# Substitutions in a nanobody modelled against a polymerase nucleotidyl transferase domain

## The sequences and the site

The target was a polymerase nucleotidyl transferase domain-containing protein from an Actinomycetes bacterium, and the sequence used may represent only one domain of it.

Target sequence: MDAAIVVGLQKAKAAFPGADLIVFGSQARGSLRPGSDLDVCALFPTLTKDAFELAYDVSTEIHRHLDLALDVVVCDRQQFNARSQETWTLEYQIRAEGVIV

Starting nanobody (VHH): QVQLQESGGGLVQPGGSLRLSCAASGSDFDDYAYGWYRQAPGKQRELVAAILSERATLYADSVKGRFTISRDNAKNTVYLQMNSLKPEDTAVYYCTALHKRTREAYWGQGTQVTVSS

Co-folded model of the target and the binder:
């Protein structure tokens, strides 16, 4: 994964204590290509406010550091742990191939 | 205040497609992030998709790859393209708008989507 993307995501992560940012999808397995969206999972210990509002906050913070198109998923840790055990879920895919920032 | 008018709901067979529209009026279209929630009988309302900016989207894992949210700035309209529909997608779908500065949320009246044979 591009070093500038890692650094930018690390800076954005700092705004969300206790959360992990996880890159997944085809970009996690290779390099981000021009025009491709960056798939990011924002994993929180618990959701302290509405998921829409959290997703907006996360995307805004990432865009302070990176000029890329984003696909964002927001989960709490309990939901992620439960769903990632089932092979057909997105959380399973994120657990299997995701790059934790 | 933004006012939201949904349309495009209806009855569809499994595997079918629908496109929901949400016309926004009464305020500057660009002052808001937009999303779709759904609520099935006996279940909690859940976020389905959001368009957080021109370059940022969010999807629930249950719809990723099947649903696409988009916007048309010329028409002040947000769309939800729903493909490969399943009976589990049956719900009332609500358009929502989140004001970027105040974080106040606004809701449409909802549109029924029913997926059944």
């Amino acid at each position: 994964m591009d070093a500038a993307i890692v650094v930018g995501l690390q800076k954005a992560k700092a705004a969300f204590p206790g959360a992990d940012l996880i890159v997944f999808g085809s970009q996690a397995r290779g390099s981000l290509r021009p025009g491709s969206d960056l798939d990011v999972c924002a994993l929180f210990p618990t959701l302290t406010k509405d998921a829409f509002e959290l997703a907006y906050d996360v995307s805004t913070e990432i865009h302070r550091h990176l000029d890329l198109a984003l696909d964002v998923v927001v989960c709490d840790r309990q939901q992620f742990n439960a769903r990632s055990q089932e092979t057909w879920t997105l959380e399973y895919q994120i657990r299997a191939e995701g790059v934790i920032v | 205040q933004v006012q939201l008018q949904e349309s495009g709901g209806g009855l569809v067979q499994p595997g079918g497609s629908l496109r929901l529209s949400c016309a926004a009026s009464g305020s500057d279209f660009d002052d808001y992030a937009y999303g779709w929630y759904r609520q099935a009988p006996g279940k909690q309302r859940e976020l389905v998709a959001a368009i957080l900016s021109e370059r940022a989207t969010l999807y629930a894992d249950s719809v990723k790859g099947r649903f696409t949210i988009s916007r048309d700035n010329a028409k002040n309209t947000v769309y939800l393209q729903m493909n490969s529909l399943k009976p589990e997608d049956t719900a009332v779908y609500y358009c929502t708008a989140l004001h970027k500065r105040t974080r106040e949320a606004y809701w449409g009246q909802g549109t029924q989507v029913t997926v059944s044979s």

Numbering runs sequentially along each chain and follows no antibody scheme. Every judgement of binding came from computation on predicted structures, and nothing was measured.

The site combined a helix with a neighbouring strand. The target's helix presented F52, A55 and Y56 among the acidic D50, E53 and D57, and was covered by the binder's A33, Y37, L47, A50, L52, L58 and L98. The binder's CDR2 made backbone hydrogen bonds with the target's strand at L70 and V72. In the framework, the binder's D61 formed a salt bridge with the target's R83, and its K64 with the target's D39 and D71.

Each step altered the template, meaning the best design up to that point, and was compared with it.

## Step 1: L to R at position 98

With L to R at position 98, in CDR3, affinity was estimated to be far lower than the template's. The leucine had packed against the target's F52, E53 and Y56. Losing this nonpolar cover may have been costly, but the variant could not be placed reliably, so the arginine's contacts were unknown.

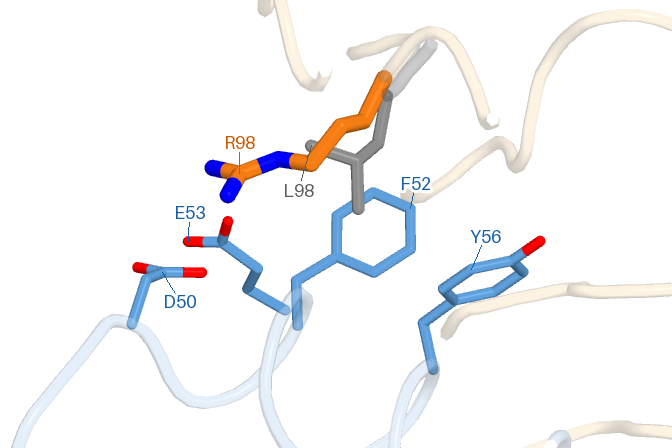
L to R at position 98, laid onto the earlier design's pose near the target's D50, F52, E53 and Y56, with the old side chain gray, the new one orange and target residues blue. The close-ups each come from a single predicted structure, whose polar contacts are dashed; the description keeps to bonds found in a majority of the models.

## Step 2: R to V at position 103

The variant with R to V at position 103, in CDR3, seemed in the model to bind far less strongly. The arginine had rested on the target's Y56 and formed a salt bridge with D57, despite the nearby positive charge of K49. No dependable complex emerged, but valine's lack of both reach and charge offered a plausible explanation.

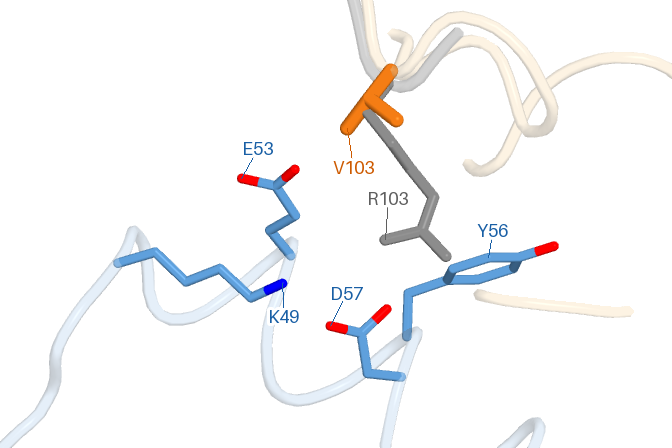
R to V at position 103, laid onto the earlier design's pose near the target's K49, E53, Y56 and D57.

## Step 3: G to A at position 35 and Y to E at position 59

In silico, affinity declined steeply with G to A at position 35 (CDR1) and Y to E at position 59 (CDR2). The glycine had only grazed the target's F52, and the tyrosine its D71, V72 and V73. An added methyl group might have crowded F52, or glutamate might have repelled D71. The variant's position on the target was uncertain, and the two effects could not be separated.

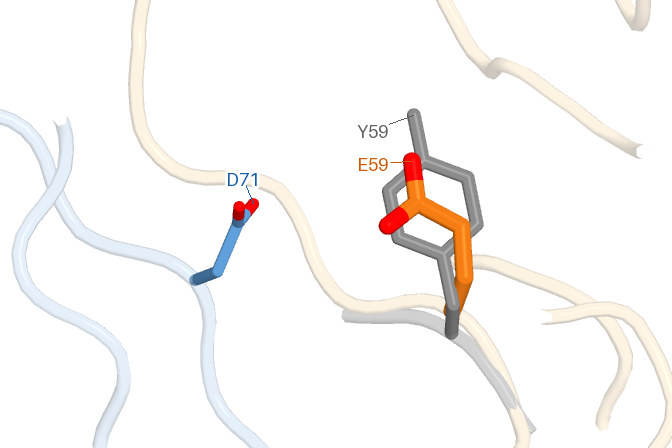
Y to E at position 59, laid onto the earlier design's pose beside the target's D71.

## Step 4: R to G at position 55

R to G at position 55, in CDR2, was predicted to be severely detrimental. The arginine had engaged the target's D67 through packing, a salt bridge and a hydrogen bond to its backbone, while its own backbone bonded to L70. Glycine removed the side chain and may also have loosened the loop, although no trustworthy arrangement was obtained to show this.

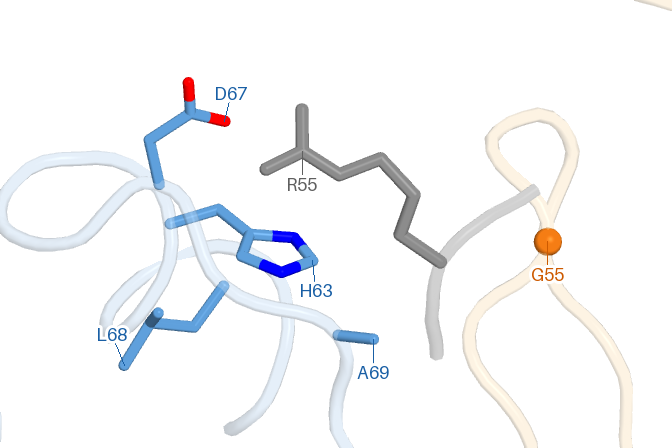
R to G at position 55, laid onto the earlier design's pose near the target's H63, D67, L68 and A69.

## Step 5: K to T at position 100

Under K to T at position 100, in CDR3, the interface was expected to become stronger. Both residues packed on the target's Y56, so the local contacts did not explain the gain. Elsewhere, the binder's L52 reached the target's V72, its R103 packed on E53, and its D61 bonded to the backbone of L90. The binder's R55 lost its hydrogen bond to the target's D67, and its L58 left A55. This variant became the template.

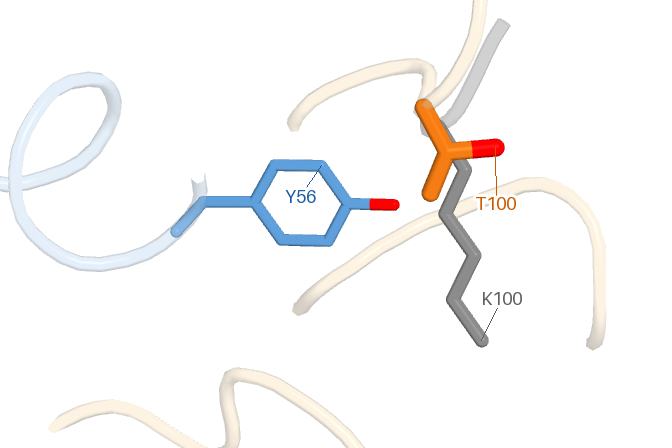
K to T at position 100, beside the target's Y56.

## Step 6: L to V at position 58 and L to Y at position 98

Introduced together, L to V at position 58 (CDR2) and L to Y at position 98 were a predicted setback for binding. Valine preserved the contact with the target's V72, while tyrosine kept F52 and E53 but lost Y56. The binder's T57 gained a hydrogen bond to the backbone of the target's L70, but its L47 parted from A51, and its L52 from S59 and V72. Poorer packing may have been responsible, though neither substitution could be singled out.

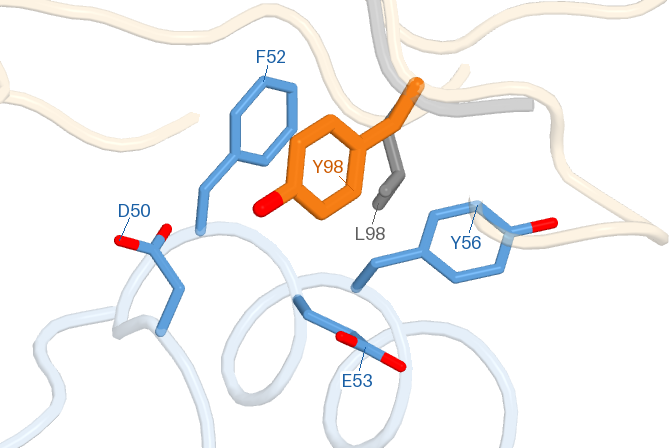
L to Y at position 98, with the target's D50, F52, E53 and Y56.

## Step 7: L to R at position 98

With L to R at position 98, now alongside T100, affinity was estimated to be far below the template's. The arginine formed salt bridges with the target's D50 and E53 and still touched F52, but gave up leucine's packing on E53 and Y56. The binder's A33, Y37 and L52 also lost the target's Y56, F52 and S59, respectively. In this setting, the new charge pairs apparently did not compensate for thinner packing.

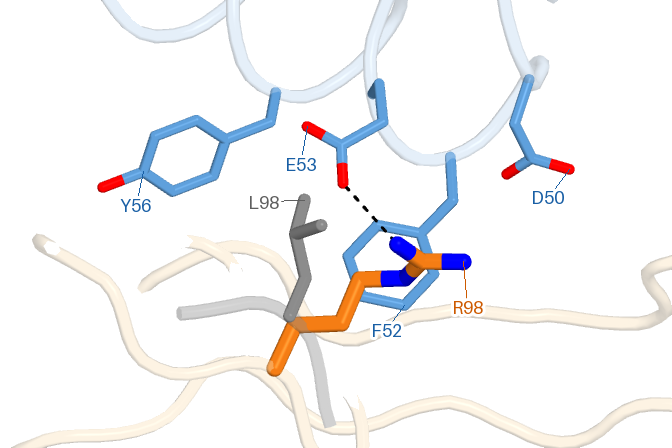
L to R at position 98, among the target's D50, F52, E53 and Y56.

## Step 8: T to R at position 57

The variant with T to R at position 57, in CDR2, appeared in the model to bind more strongly. Both residues made the same backbone hydrogen bonds to the target's L70 and V72, so no new contact accounted for the gain. A positive side chain may have suited the nearby acids, the target's D37 and D71. The substitution was carried forward.

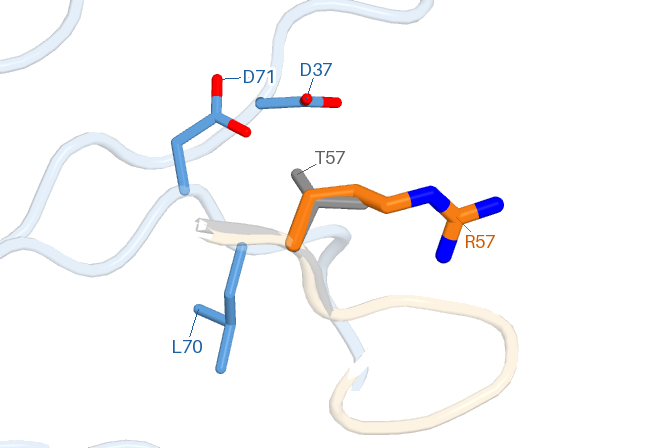
T to R at position 57, with the target's D37, L70 and D71.

## Step 9: R to D at position 101

In silico, R to D at position 101, in CDR3, left affinity on par with the template's. Neither residue made a lasting contact with the target, which probably explained why even a charge reversal mattered little. The template kept its arginine.

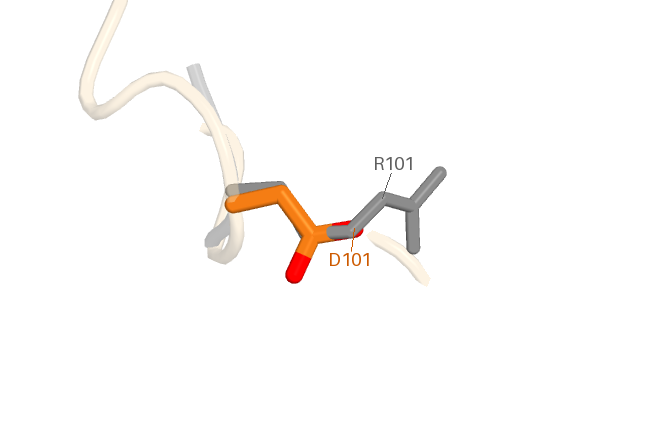
R to D at position 101, with no target residue close enough to be drawn.

## Step 10: L to V at position 58 and L to R at position 98

L to V at position 58 combined with L to R at position 98 was predicted to be beneficial. Valine packed on the target's A55 as well as V72. Arginine gave up Y56 but packed on F52 and E53 and formed salt bridges with D50 and E53. The binder's Y59 gained a backbone hydrogen bond with the target's V72, its D61 packed on E91, and its K64 on F24. Meanwhile its A33 lost the target's Y56, and its L52 lost S59 and V72.

Arginine at position 98 had twice fared very poorly, but here it was accompanied by the binder's R57 and V58. Either might have helped the binder settle in a way that accommodated it, and no variant isolated their roles. Both new substitutions entered the template.

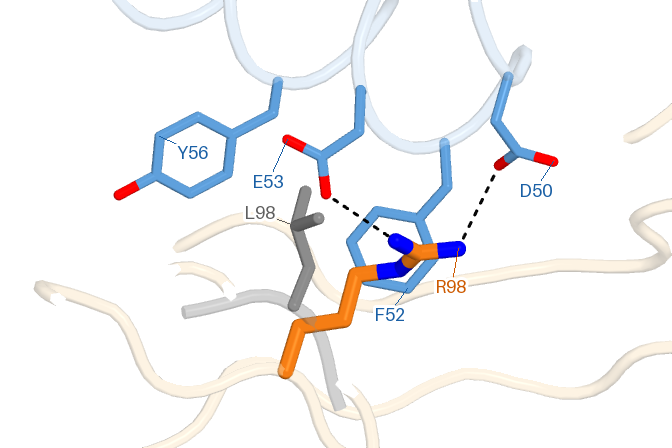
L to R at position 98, shown with the target's D50, F52, E53 and Y56.

## Step 11: R to I at position 57 and Y to Q at position 59

Under R to I at position 57 and Y to Q at position 59, the interface was expected to become much weaker. In the current template, the binder's R57 formed a salt bridge with the target's D37. Isoleucine lost this and packed on D71, while glutamine replaced tyrosine's packing on D71 with a hydrogen bond. The backbone bonds to the strand survived, which pointed to the lost charge, the lost ring or both.

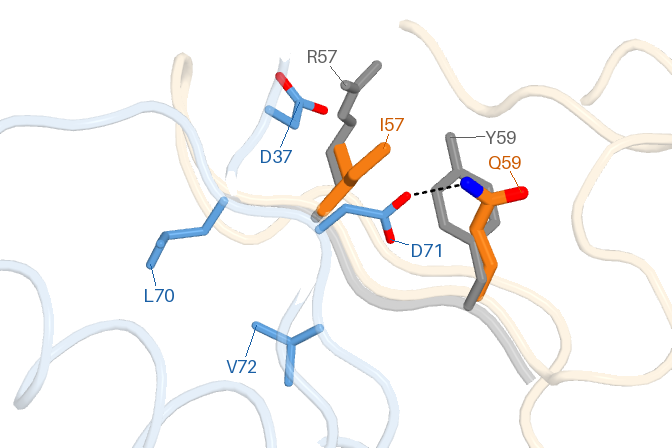
R to I at position 57 and Y to Q at position 59, with the target's D37, L70, D71 and V72.

## Step 12: L to T at position 52 and R to W at position 98

Introduced into this template, L to T at position 52 (CDR2) and R to W at position 98 set predicted binding back. Threonine kept the target's F52 and Y56 and hydrogen-bonded to S59, but lost A55. Tryptophan covered the target's F52, E53 and Y56, at the cost of both salt bridges. The binder's A33 and T100 regained the target's Y56, and its R103 regained D57. These additions apparently did not offset the losses, for which either substitution could have been responsible.

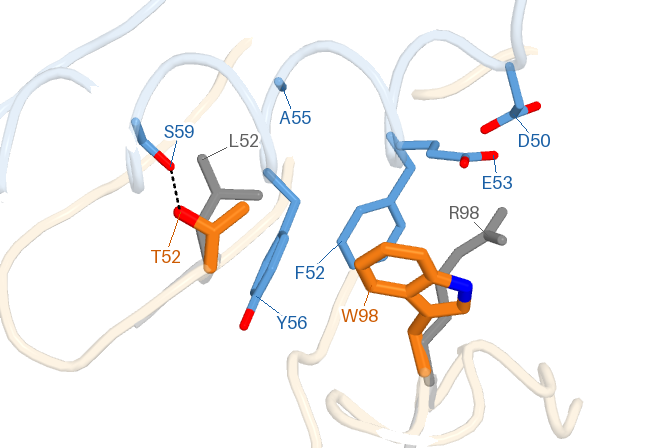
L to T at position 52 and R to W at position 98, with the target's D50, F52, E53, A55, Y56 and S59.

## Step 13: L to N at position 52 and R to K at position 103

With L to N at position 52 and R to K at position 103, estimated affinity was much lower than the template's. Asparagine kept the target's Y56 and bonded to S59, but abandoned F52 and A55. The binder's R103, by now paired with the target's E53 and packed on Y56, gave way to a lysine that lost the salt bridge and scarcely reached the ring. The binder's Y37 also stopped packing on the target's D50. Both substitutions removed contacts, so either may have contributed.

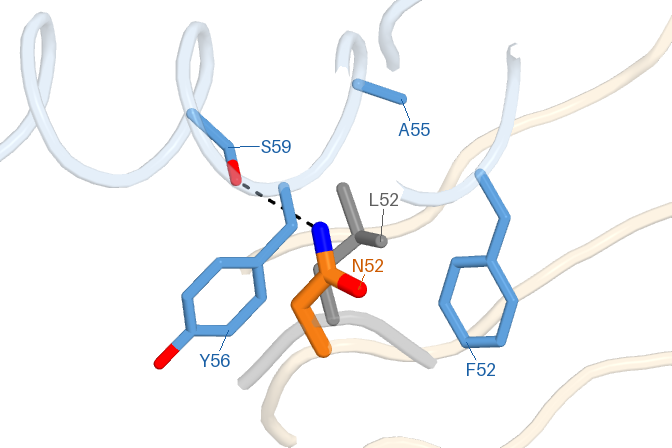
L to N at position 52, with the target's F52, A55, Y56 and S59.

## Step 14: A to V at position 33

The variant with A to V at position 33, in CDR1, seemed in the model to bind about as strongly as the template. Both residues packed on the target's F52, and the binder's R98 lost its packing on E53. The larger side chain was evidently tolerated but found no new partner, and alanine was retained.

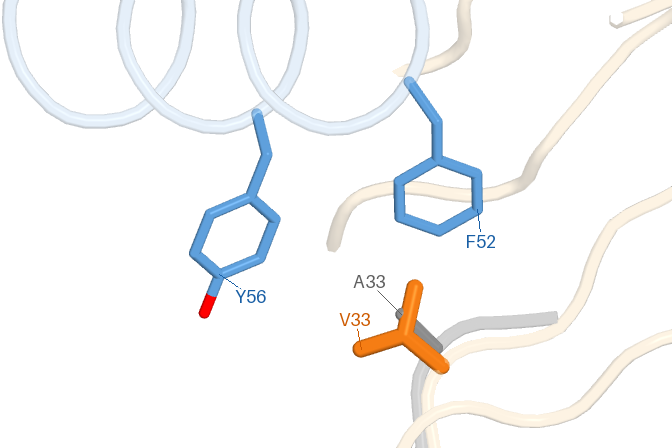
A to V at position 33, beside the target's F52 and Y56.

## Step 15: L to P at position 52

In silico, affinity fell sharply with L to P at position 52. Proline touched only the target's Y56, losing F52 and A55. The binder's A33 gained the target's Y56 and its R103 gained D57, while its Y37 lost packing on D50. This single substitution suggested that leucine's cover of the helix mattered, although proline may also have strained the backbone.

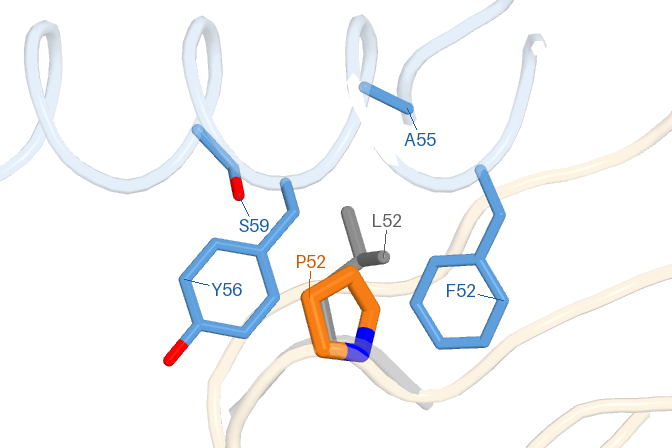
L to P at position 52, with the target's F52, A55, Y56 and S59.

## Step 16: T to V at position 100

T to V at position 100 was predicted to be inconsequential. In this template the threonine only brushed the target's Y56, as did the similarly shaped valine. The hydroxyl group therefore seemed dispensable, and the template was unchanged.

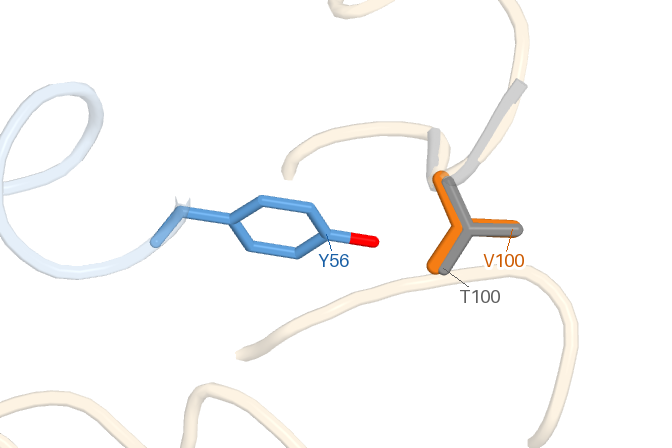
T to V at position 100, near the target's Y56.

## Step 17: R to Y at position 57

Under R to Y at position 57, the interface was expected to weaken greatly. Tyrosine preserved the backbone bonds to the target's L70 and V72 but lost the salt bridge with D37, while the binder's R103 gained one with the target's D57. Together with the threonine and isoleucine variants, this suggested a preference for positive charge at this position.

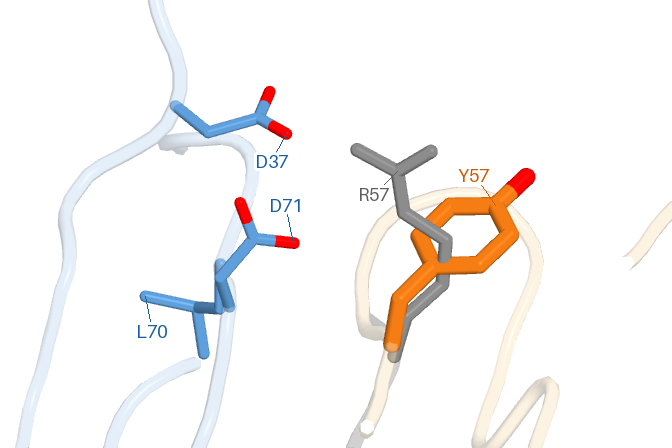
R to Y at position 57, with the target's D37, L70 and D71.

## The final design

The best design was that of step 10, with T to R at position 57, L to V at position 58, L to R at position 98 and K to T at position 100. Its interface was modelled with confidence, and it was predicted to bind far better than the starting nanobody.

Final sequence: QVQLQESGGGLVQPGGSLRLSCAASGSDFDDYAYGWYRQAPGKQRELVAAILSERARVYADSVKGRFTISRDNAKNTVYLQMNSLKPEDTAVYYCTARHTRTREAYWGQGTQVTVSS

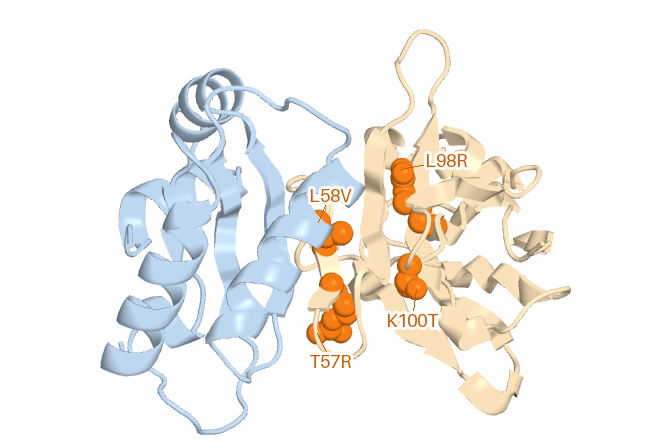
The whole final complex, with the target pale blue, the binder pale orange and the side chains that differ from the start as orange spheres.

## What the predictions favored

The predictions favored nonpolar cover of the target's F52, A55 and Y56, surrounded by positive charges facing its acids. Leucine at binder position 52 spanned all three residues, and every variant with a polar residue or proline there fared worse. The binder's A33, Y37, L47, A50 and V58 completed this cover. Along the target's strand, binder positions 55, 57 and 59 supplied backbone hydrogen bonds, and the untested D61 and K64 held salt bridges alongside.

Arginine was preferred at binder positions 55, 57 and 103, facing the target's D67, D37 and E53 or D57, respectively. Tyrosine at binder position 59 appeared worth keeping, although it was only replaced in double substitutions. Position 98 depended on context: arginine reached the target's D50 and E53 but was favorable only in the design that also had R57 and V58, and neither variant with an aromatic residue there improved on its template. A small, branched residue suited position 100, while position 33 accepted valine and position 101 a reversed charge.

The predictions argued chiefly against removing the arginines at positions 55, 57 and 103, and against giving up packing on the helix for a new polar contact alone.